Shaping a nanobody against a C39 family peptidase

The starting design is a 125-residue nanobody that sits mainly on loops and strands of a C39 family peptidase from Eubacteriales. Its CDR3 spreads over several target loops, while CDR1, CDR2 and part of the framework cover the neighbouring surface. Every structure and binding outcome here comes from computation, and none has been measured.

Target sequence: MEEQESVIAESQHQINSFDIIFQMPELPTGCEITALTMVLNYYGMEADKVEMATKYLPTQELNLYYGSDGRLYGNDLNQYFIGNPTTENGYVCGTGAIVTAANAYLQDQGSDLTAVDYTGADVDTLYEIVSQDIPVVVWVTISMTDRGETEGWYTRSGEYVDWSTYDHGAVLIGYTQDTVTIADPISGKMEYSREDFERVFASRGNQCVFLQS

Starting design: QVQLVESGGGSVQAGGSLRLSCVASGDTSSIFRMGWFRQAPGKEREGVAALVTRDGKAYYADSVKGRFTVSLDNAKNTVYLQMNSLKPEDTALYYCAALALREGLLGKPVPLGYWGQGTQVTVSA

Here is the predicted structure of the unmutated complex.
């Protein structure tokens, strides 16, 4: 009988001394960039969420139109924040926009940290990263509710853009066998069931970003 | 605008029970989540329990799991906190909180937080 080696991950871990930044009132639609700002400041930066949103976050307009094929077309959500996060006229962004903002800021600060887009990581990998005191920006939903149905659109390259009104960005800062601890730009420090978090994280395509040197 | 009014606080001995109520009024149709926070003297405000109105899911701080139950009466826009097996460390000012989601111009919700004035719970040894 073959013996399989198993690695037993730490059953629980909490990142201590993680400061909360709320997105409101200045960033009504700026959850992802606020989450990034919290992570930057965990590493000793003095990042300002509004400066991150206005100077460093790449943005584009939505620019929806119907093509001759009858499809609805618009801009991609991964590489740009669509709209203006300082206003109610904003949507969301994906990991590409957050990586761009982080690296531009870190370069201006002369930091040797860089942003890592780790999209596709399974949840055990997330928990291993957190166990090393590394907070992770995660793409989730408001209060870990299931995603709602919305109409998407196509990019010019033909990719379908899928989004939901509950889509949200936050920071994973801890876990136990049954729960996760989230630093949430809307709600502050919150605990959720691990099952709910994992389902929601998967529904967002396992999108995550963290910083490393 | 949403207004929140708490009631049900008071003093009890350790092992006792209390039930807090919070009535929401005003523009309550946009409320997404209702729940309870508490703040003891010299400590940071912490989340206690909350319930998402859309699916009825509740979540709890580890320190109160198994002892506290949050529930919602949608018809009355009232959230309750049933607190059993109370301990002296549960002594705090308890705040009702609501998160409302207002639809933005592009359809993305804008999160709006509302707080009550708080109700005192004191648990003596």
């Amino acid at each position: 009988m073959e013996e399989q080696e198993s690695v037993i991950a730490e059953s629980q871990h909490q990142i201590n001394s993680f400061d909360i930044i709320f997105q409101m009132p200045e960033l009504p639609t700026g959850c992802e960039i606020t989450a990034l700002t919290m992570v930057l400041n965990y590493y000793g930066m003095e990042a300002d969420k509004v400066e991150m949103a206005t100077k460093y976050l790449p943005t584009q307009e939505l620019n929806l139109y119907y093509g001759s094929d009858g499809r609805l077309y618009g801009n991609d959500l991964n590489q740009y924040f669509i709209g203006n996060p300082t206003t109610e006229n904003g949507y969301v962004c994906g990991t590409g926009a957050i990586v761009t903002a982080a690296n531009a800021y870190l370069q201006d600060q002369g930091s040797d940290l860089t942003a890592v887009d780790y999209t596709g990581a399974d949840v055990d990998t997330l928990y291993e990263i957190v166990s090393q005191d590394i907070p992770v920006v995660v793409w989730v939903t408001i209060s870990m509710t299931d995603r709602g149905e919305t109409e998407g659109w196509y990019t010019r390259s033909g990719e379908y853009v899928d989004w939901s009104t509950y889509d949200h960005g936050a920071v994973l800062i801890g876990y136990t066998q049954d729960t996760v601890t989230i630093a949430d730009p809307i709600s502050g420090k919150m605990e959720y069931s691990r099952e709910d978090f994992e389902r929601v994280f998967a529904s967002r395509g396992n999108q995550c970003v963290f910083l490393q040197s | 605008q949403v207004q929140l009014v708490e009631s049900g606080g008071g003093s009890v001995q350790a092992g006792g029970s209390l039930r807090l109520s919070c009535v929401a009024s005003g523009d309550t149709s946009s409320i997404f989540r209702m729940g309870w926070f508490r703040q003891a003297p010299g400590k940071e405000r912490e989340g206690v329990a909350a319930l998402v109105t859309r699916d009825g899911k509740a979540y709890y701080a580890d320190s109160v799991k198994g002892r506290f139950t949050v529930s919602l009466d949608n018809a009355k826009n009232t959230v309750y906190l049933q607190m059993n097996s109370l301990k002296p460390e549960d002594t705090a000012l308890y705040y009702c909180a609501a998160l409302a989601l207002r639809e933005g111009l592009l359809g993305k919700p804008v999160p709006l937080g509302y707080w009550g004035q708080g109700t005192q719970v004191t648990v003596s040894a």

Residues are numbered sequentially along each chain, without an antibody numbering scheme. Each mutant is made from, and compared with, the working design, meaning the best so far.

Mutant 1 changes F to T at position 32 in CDR1, where the phenyl ring rests against target I142, T145 and Y166. Would it be preferred over the starting design?

Result: No, predicted binding is far worse, with no reliable placement on the target. Threonine is probably too small and polar to cover this largely hydrophobic patch.

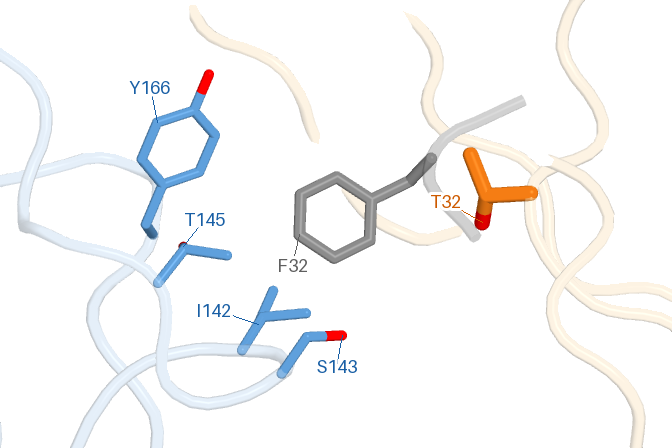
F to T at position 32, with the old side chain gray, the new one orange, and target I142, S143, T145 and Y166 blue. Each close-up shows one of several predicted models, with close polar atoms joined by dashes; a bond that most other predictions lack is treated as absent in the text.

Mutant 2 changes V to L at position 110 and P to A at position 111, both in CDR3. The valine touches target P28 and E88, and the proline target M24 and I186. Should we expect binding to hold steady or shift?

Result: It shifts for the better in the prediction, and both changes enter the working design. Binder L110 keeps the valine's partners, while A111 keeps only I186. Elsewhere, binder R33, Y59 and D62 gain packing against target M190, D196 and T176 respectively, and binder L101 leaves target I142. The interface may settle more comfortably overall, but neither change can be credited alone.

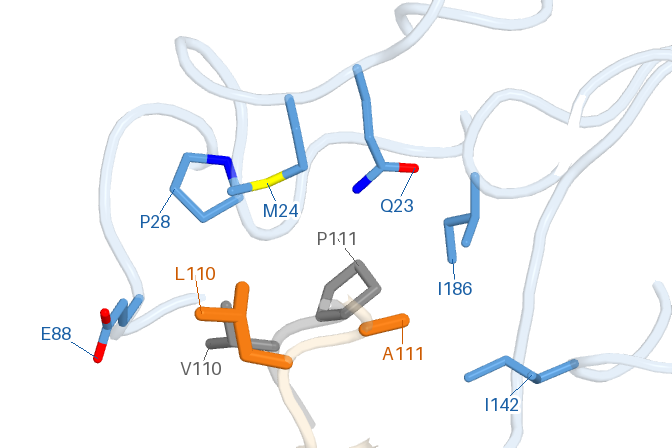
V to L at position 110 and P to A at position 111, with target M24, P28, E88 and I186.

Mutant 3 changes R to F at position 33 in CDR1 and K to R at position 108 in CDR3. Binder R33 hydrogen-bonds to target S143 and S187 and touches M190. Binder K108 lies against target W163 and hydrogen-bonds to the D167 backbone. What verdict does the pair deserve?

Result: Unfavourable, as modelled binding falls sharply. Binder F33 merely touches target S143, and binder R108 lies against target Y91 and W163. Both positions lose their hydrogen bonds, and either loss could be responsible.

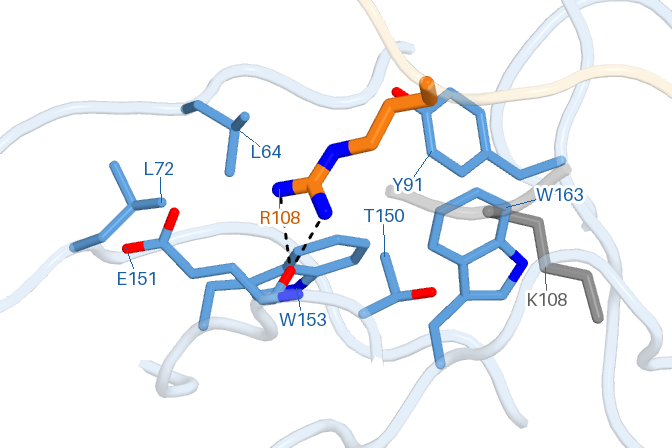
K to R at position 108, with the old binder laid onto the new pose near target Y91, W153 and W163.

Mutant 4 changes only R to L at position 33, replacing the arginine that meets target S143, S187 and M190. Does this give the target a stronger partner?

Result: No, the prediction is a far weaker one, without a trustworthy pose. Leucine could offer nonpolar packing, but its side chain cannot hydrogen-bond, which suggests that the bonds to the serines matter.

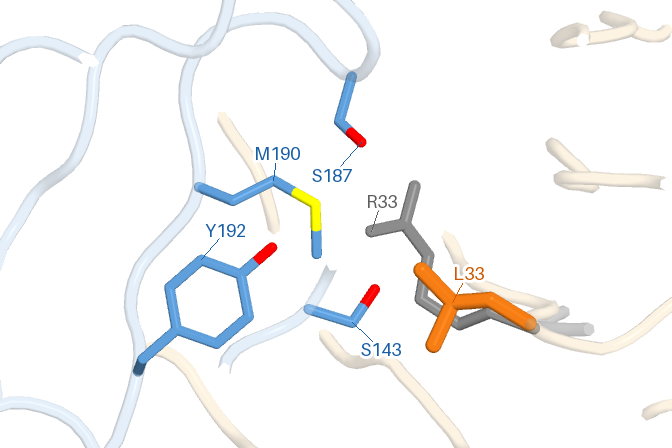
R to L at position 33, laid onto the earlier design's pose beside target S143, S187, M190 and Y192.

Mutant 5 changes R to T at position 54 in CDR2, where arginine leans on target Y166 and hydrogen-bonds to it. Would skipping this mutant mean missing a better binder?

Result: Yes, it is predicted to bind better and becomes the working design. Binder T54 has no lasting contact with the target, so the contacts do not explain the gain. Holding a long, flexible arginine here may cost more than it returns.

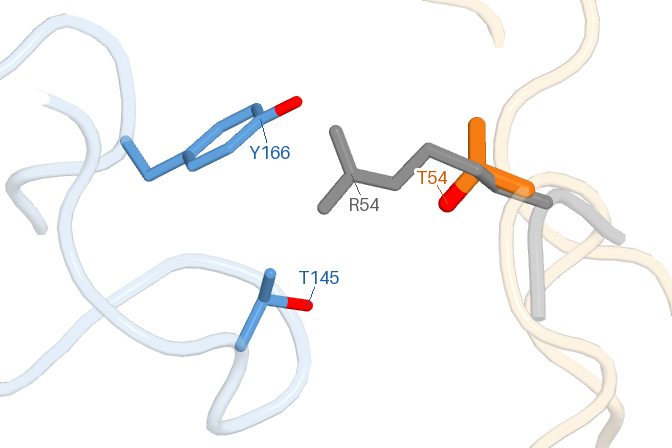
R to T at position 54, with target T145 and Y166.

Mutant 6 changes K to P at position 108. The lysine now lies along target Y91 and V92 and hydrogen-bonds to the backbones of T165 and D167. Would it be preferred over the working design?

Result: No, computed binding is much poorer, and no dependable pose emerges. Proline lacks lysine's reach and its hydrogen-bonding amine, and it may also distort CDR3.

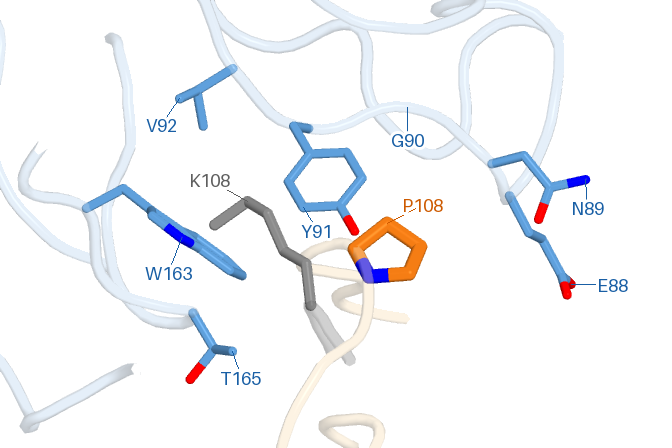
K to P at position 108, with target Y91, V92, W163 and T165.

Mutant 7 changes Y to E at position 59 in CDR2. The tyrosine sits against target Y192 and D196, hydrogen-bonding to D196 and the S143 backbone. Should binding stay intact or shift?

Result: It is predicted to shift greatly for the worse, leaving the binder's placement uncertain. Glutamate removes the ring and would bring negative charge near target D196, both plausible penalties.

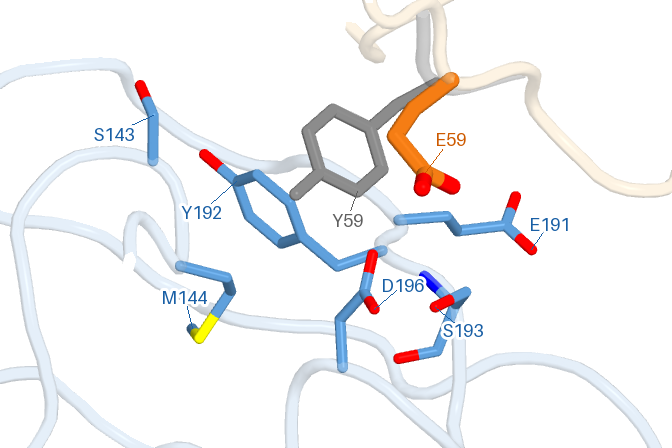
Y to E at position 59, laid onto the earlier design's pose beside target S143, Y192 and D196.

Mutant 8 changes G to L at position 104, a CDR3 site with no consistent target contact. What is the verdict for binding?

Result: Unfavourable, with a large predicted drop. Binder L104 reaches target E88, and the backbone of binder G107 bonds to target Y91. However, binder L106 loses its packing against that tyrosine, and binder R33 loses a hydrogen bond it makes to target Y192 in the working design. Glycine may allow a loop shape that leucine disfavours.

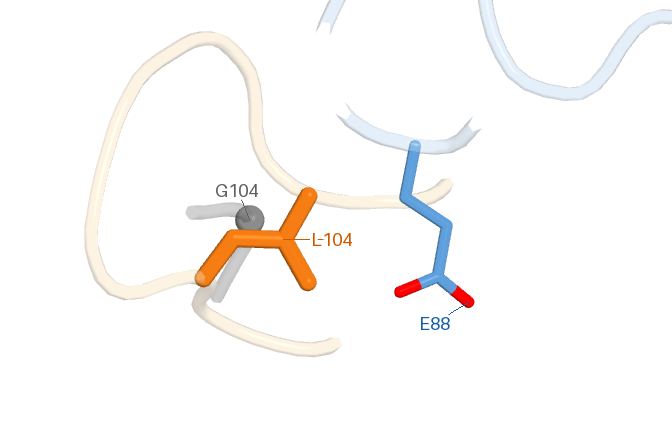
G to L at position 104, with target E88.

Mutant 9 changes L to N at position 110 and A to T at position 111. The leucine contacts target P28 and E88, and the alanine target I186. Does the target gain a stronger partner?

Result: No, a far weaker one is expected, and its pose is unresolved. More polar side chains probably suit target P28 and I186 poorly, though the effects of the two changes cannot be separated.

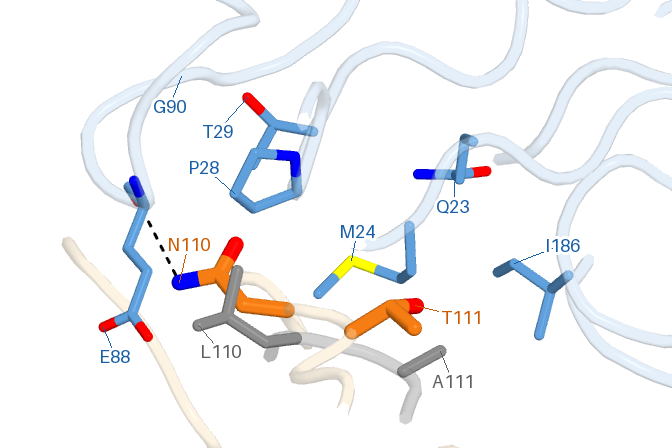
L to N at position 110 and A to T at position 111, with target M24, P28, E88 and I186.

Mutant 10 changes A to W at position 111, where alanine touches target I186. Would leaving it out mean missing a better binder?

Result: No, predicted binding is about the same, so alanine stays. Binder W111 reaches target I142, Y166 and I186 and hydrogen-bonds to the T165 backbone. Meanwhile, binder K108 trades target V92 for W163, and binder Y59 and L99 lose packing against target D196 and I186 respectively. Gains and losses appear to cancel.

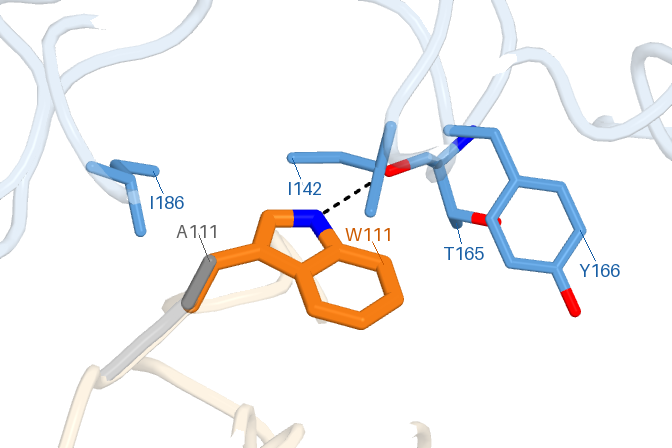
A to W at position 111, with target I142, T165, Y166 and I186.

Mutant 11 changes V to K at position 52 in CDR2, where valine only grazes target S143 and T145. Would it be favoured over the working design?

Result: No, modelled binding is far worse, with no convincing pose. The valine's faint contacts do little to explain this, but there may be no room for a long, charged side chain.

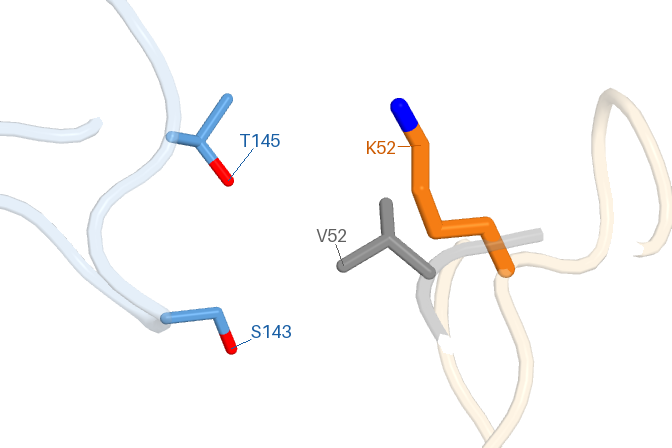
V to K at position 52, with target S143 and T145.

Mutant 12 changes R to L at position 33, this time with binder T54 in place. The arginine now hydrogen-bonds to target S143, S187 and Y192 and rests on M190. Should we expect binding to hold or move?

Result: It moves steeply downward in the prediction, and again the binder cannot be placed reliably. The arginine's polar network seems important with either residue at position 54.

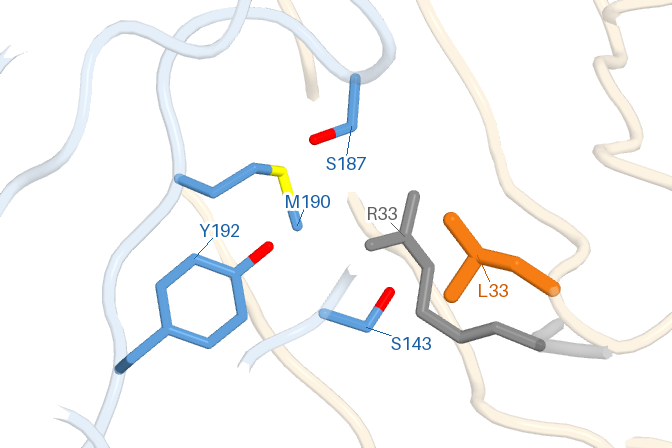
R to L at position 33, with target S143, S187, M190 and Y192.

Mutant 13 changes Y to F at position 59, where tyrosine contacts target Y192 and bonds to D196 and the S143 backbone. What verdict would you give?

Result: Neutral, as computed binding is essentially flat, and tyrosine stays. Binder F59 keeps only the packing against target Y192, while binder L105 picks up target N89. Set beside the glutamate mutant, this suggests that the ring matters more than the hydroxyl.

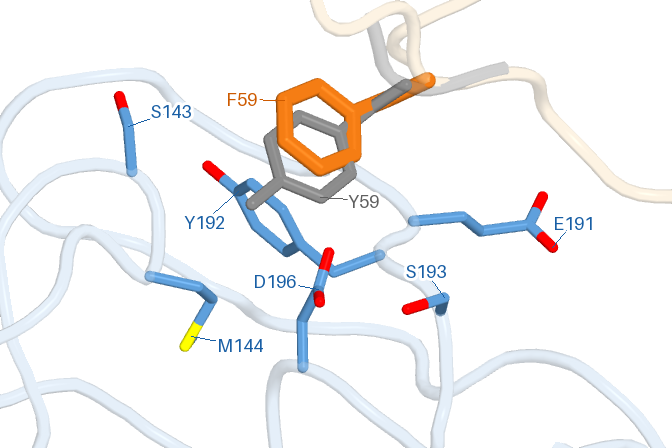
Y to F at position 59, with target S143, Y192 and D196.

Mutant 14 changes G to I at position 113, a CDR3 site with no consistent target contact. Does this make a stronger partner?

Result: Yes, the prediction is stronger binding, and the change joins the working design. Binder I113 settles against target S187, and binder L99 gains contact with target I142. Isoleucine likely fills space that glycine leaves empty.

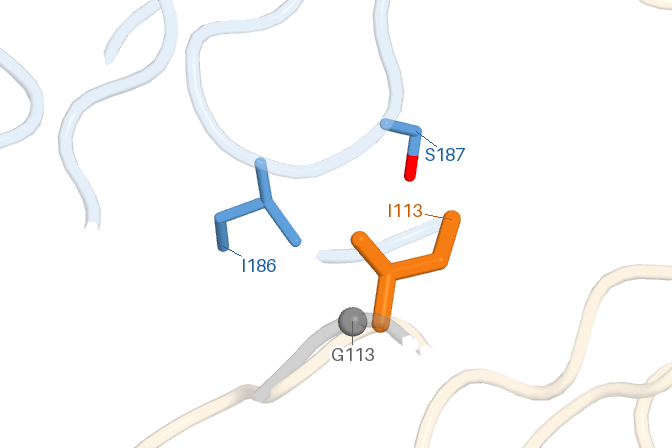
G to I at position 113, with target I186 and S187.

Mutant 15 changes Y to K at position 59, where tyrosine still meets target S143, Y192 and D196. Would passing over it mean missing a better binder?

Result: No, predicted binding declines severely, and no credible pose is found. Lysine could in principle pair with target D196, yet both charges fare badly here while phenylalanine is tolerated. Loss of aromatic packing against target Y192 is the likely common cause.

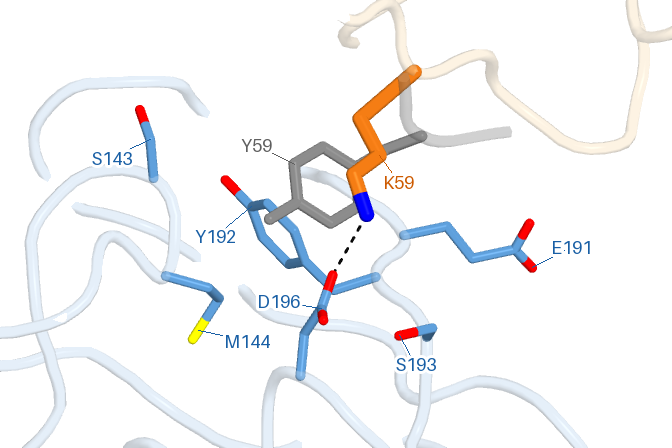
Y to K at position 59, with target S143, Y192 and D196.

Mutant 16 changes R to Q at position 33 and R to Y at position 102. Binder R33 bonds to target S143, S187 and Y192 and touches M190, while binder R102 in CDR3 forms a salt bridge with target E88. Would the pair be preferred over the working design?

Result: No, it is predicted to bind worse. Binder Q33 bonds only to target S143, and binder Y102 finds no steady partner. Binder Y59 loses its bond to the target S143 backbone, and new contacts, including a salt bridge from binder K65 to target D178, apparently fail to compensate. Either change could account for the decline.

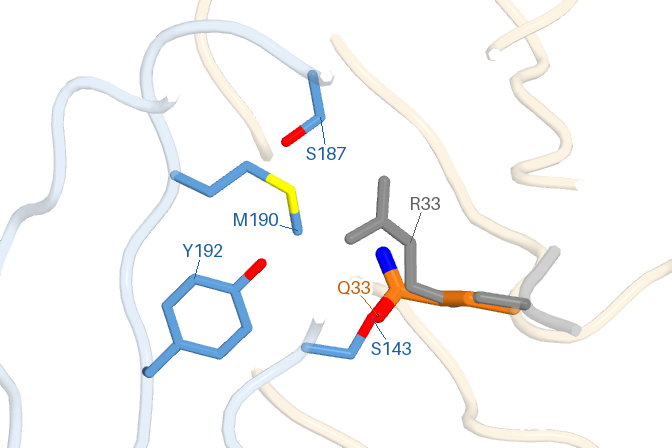
R to Q at position 33, with target S143, S187, M190 and Y192.

The best design overall is mutant 14, which carries R to T at position 54, V to L at position 110, P to A at position 111 and G to I at position 113. It is predicted to bind far better than the start, with a confidently modelled interface.

Final design: QVQLVESGGGSVQAGGSLRLSCVASGDTSSIFRMGWFRQAPGKEREGVAALVTTDGKAYYADSVKGRFTVSLDNAKNTVYLQMNSLKPEDTALYYCAALALREGLLGKPLALIYWGQGTQVTVSA

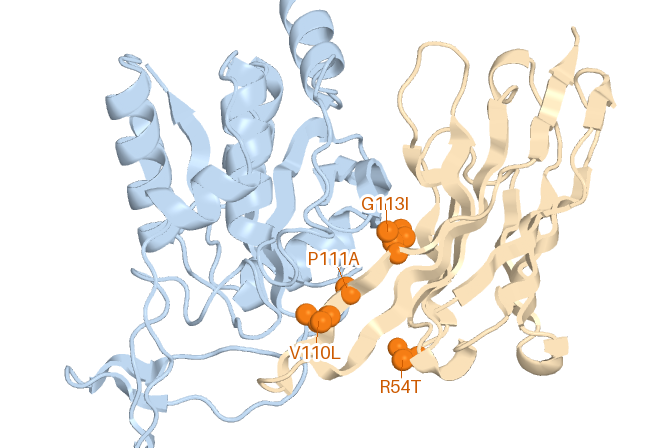
The whole final complex, with the target pale blue, the binder pale orange and the side chains that differ from the start as orange spheres.

For this target, the predictions favour an interface carried by binder positions 32, 33, 59 and 108. Position 32 suits a phenyl ring against target I142, T145 and Y166, and position 59 an aromatic ring, with or without a hydroxyl, against target Y192. Position 33 suits arginine, which reaches target S143, S187 and Y192. Position 108 suits lysine, which bonds to the target backbone at T165 and D167.

Around these, the predictions favour nonpolar packing in CDR3, with binder L110 and A111 together and I113 against target S187. Position 111 also accepts tryptophan, without benefit, and position 54 does better with threonine than arginine. They argue against charge at 59, threonine at 32, leucine at 33, lysine at 52, proline at 108 and the polar pair tried at 110 and 111. They also favour keeping glycine over leucine at 104, where new contacts come at the expense of existing ones.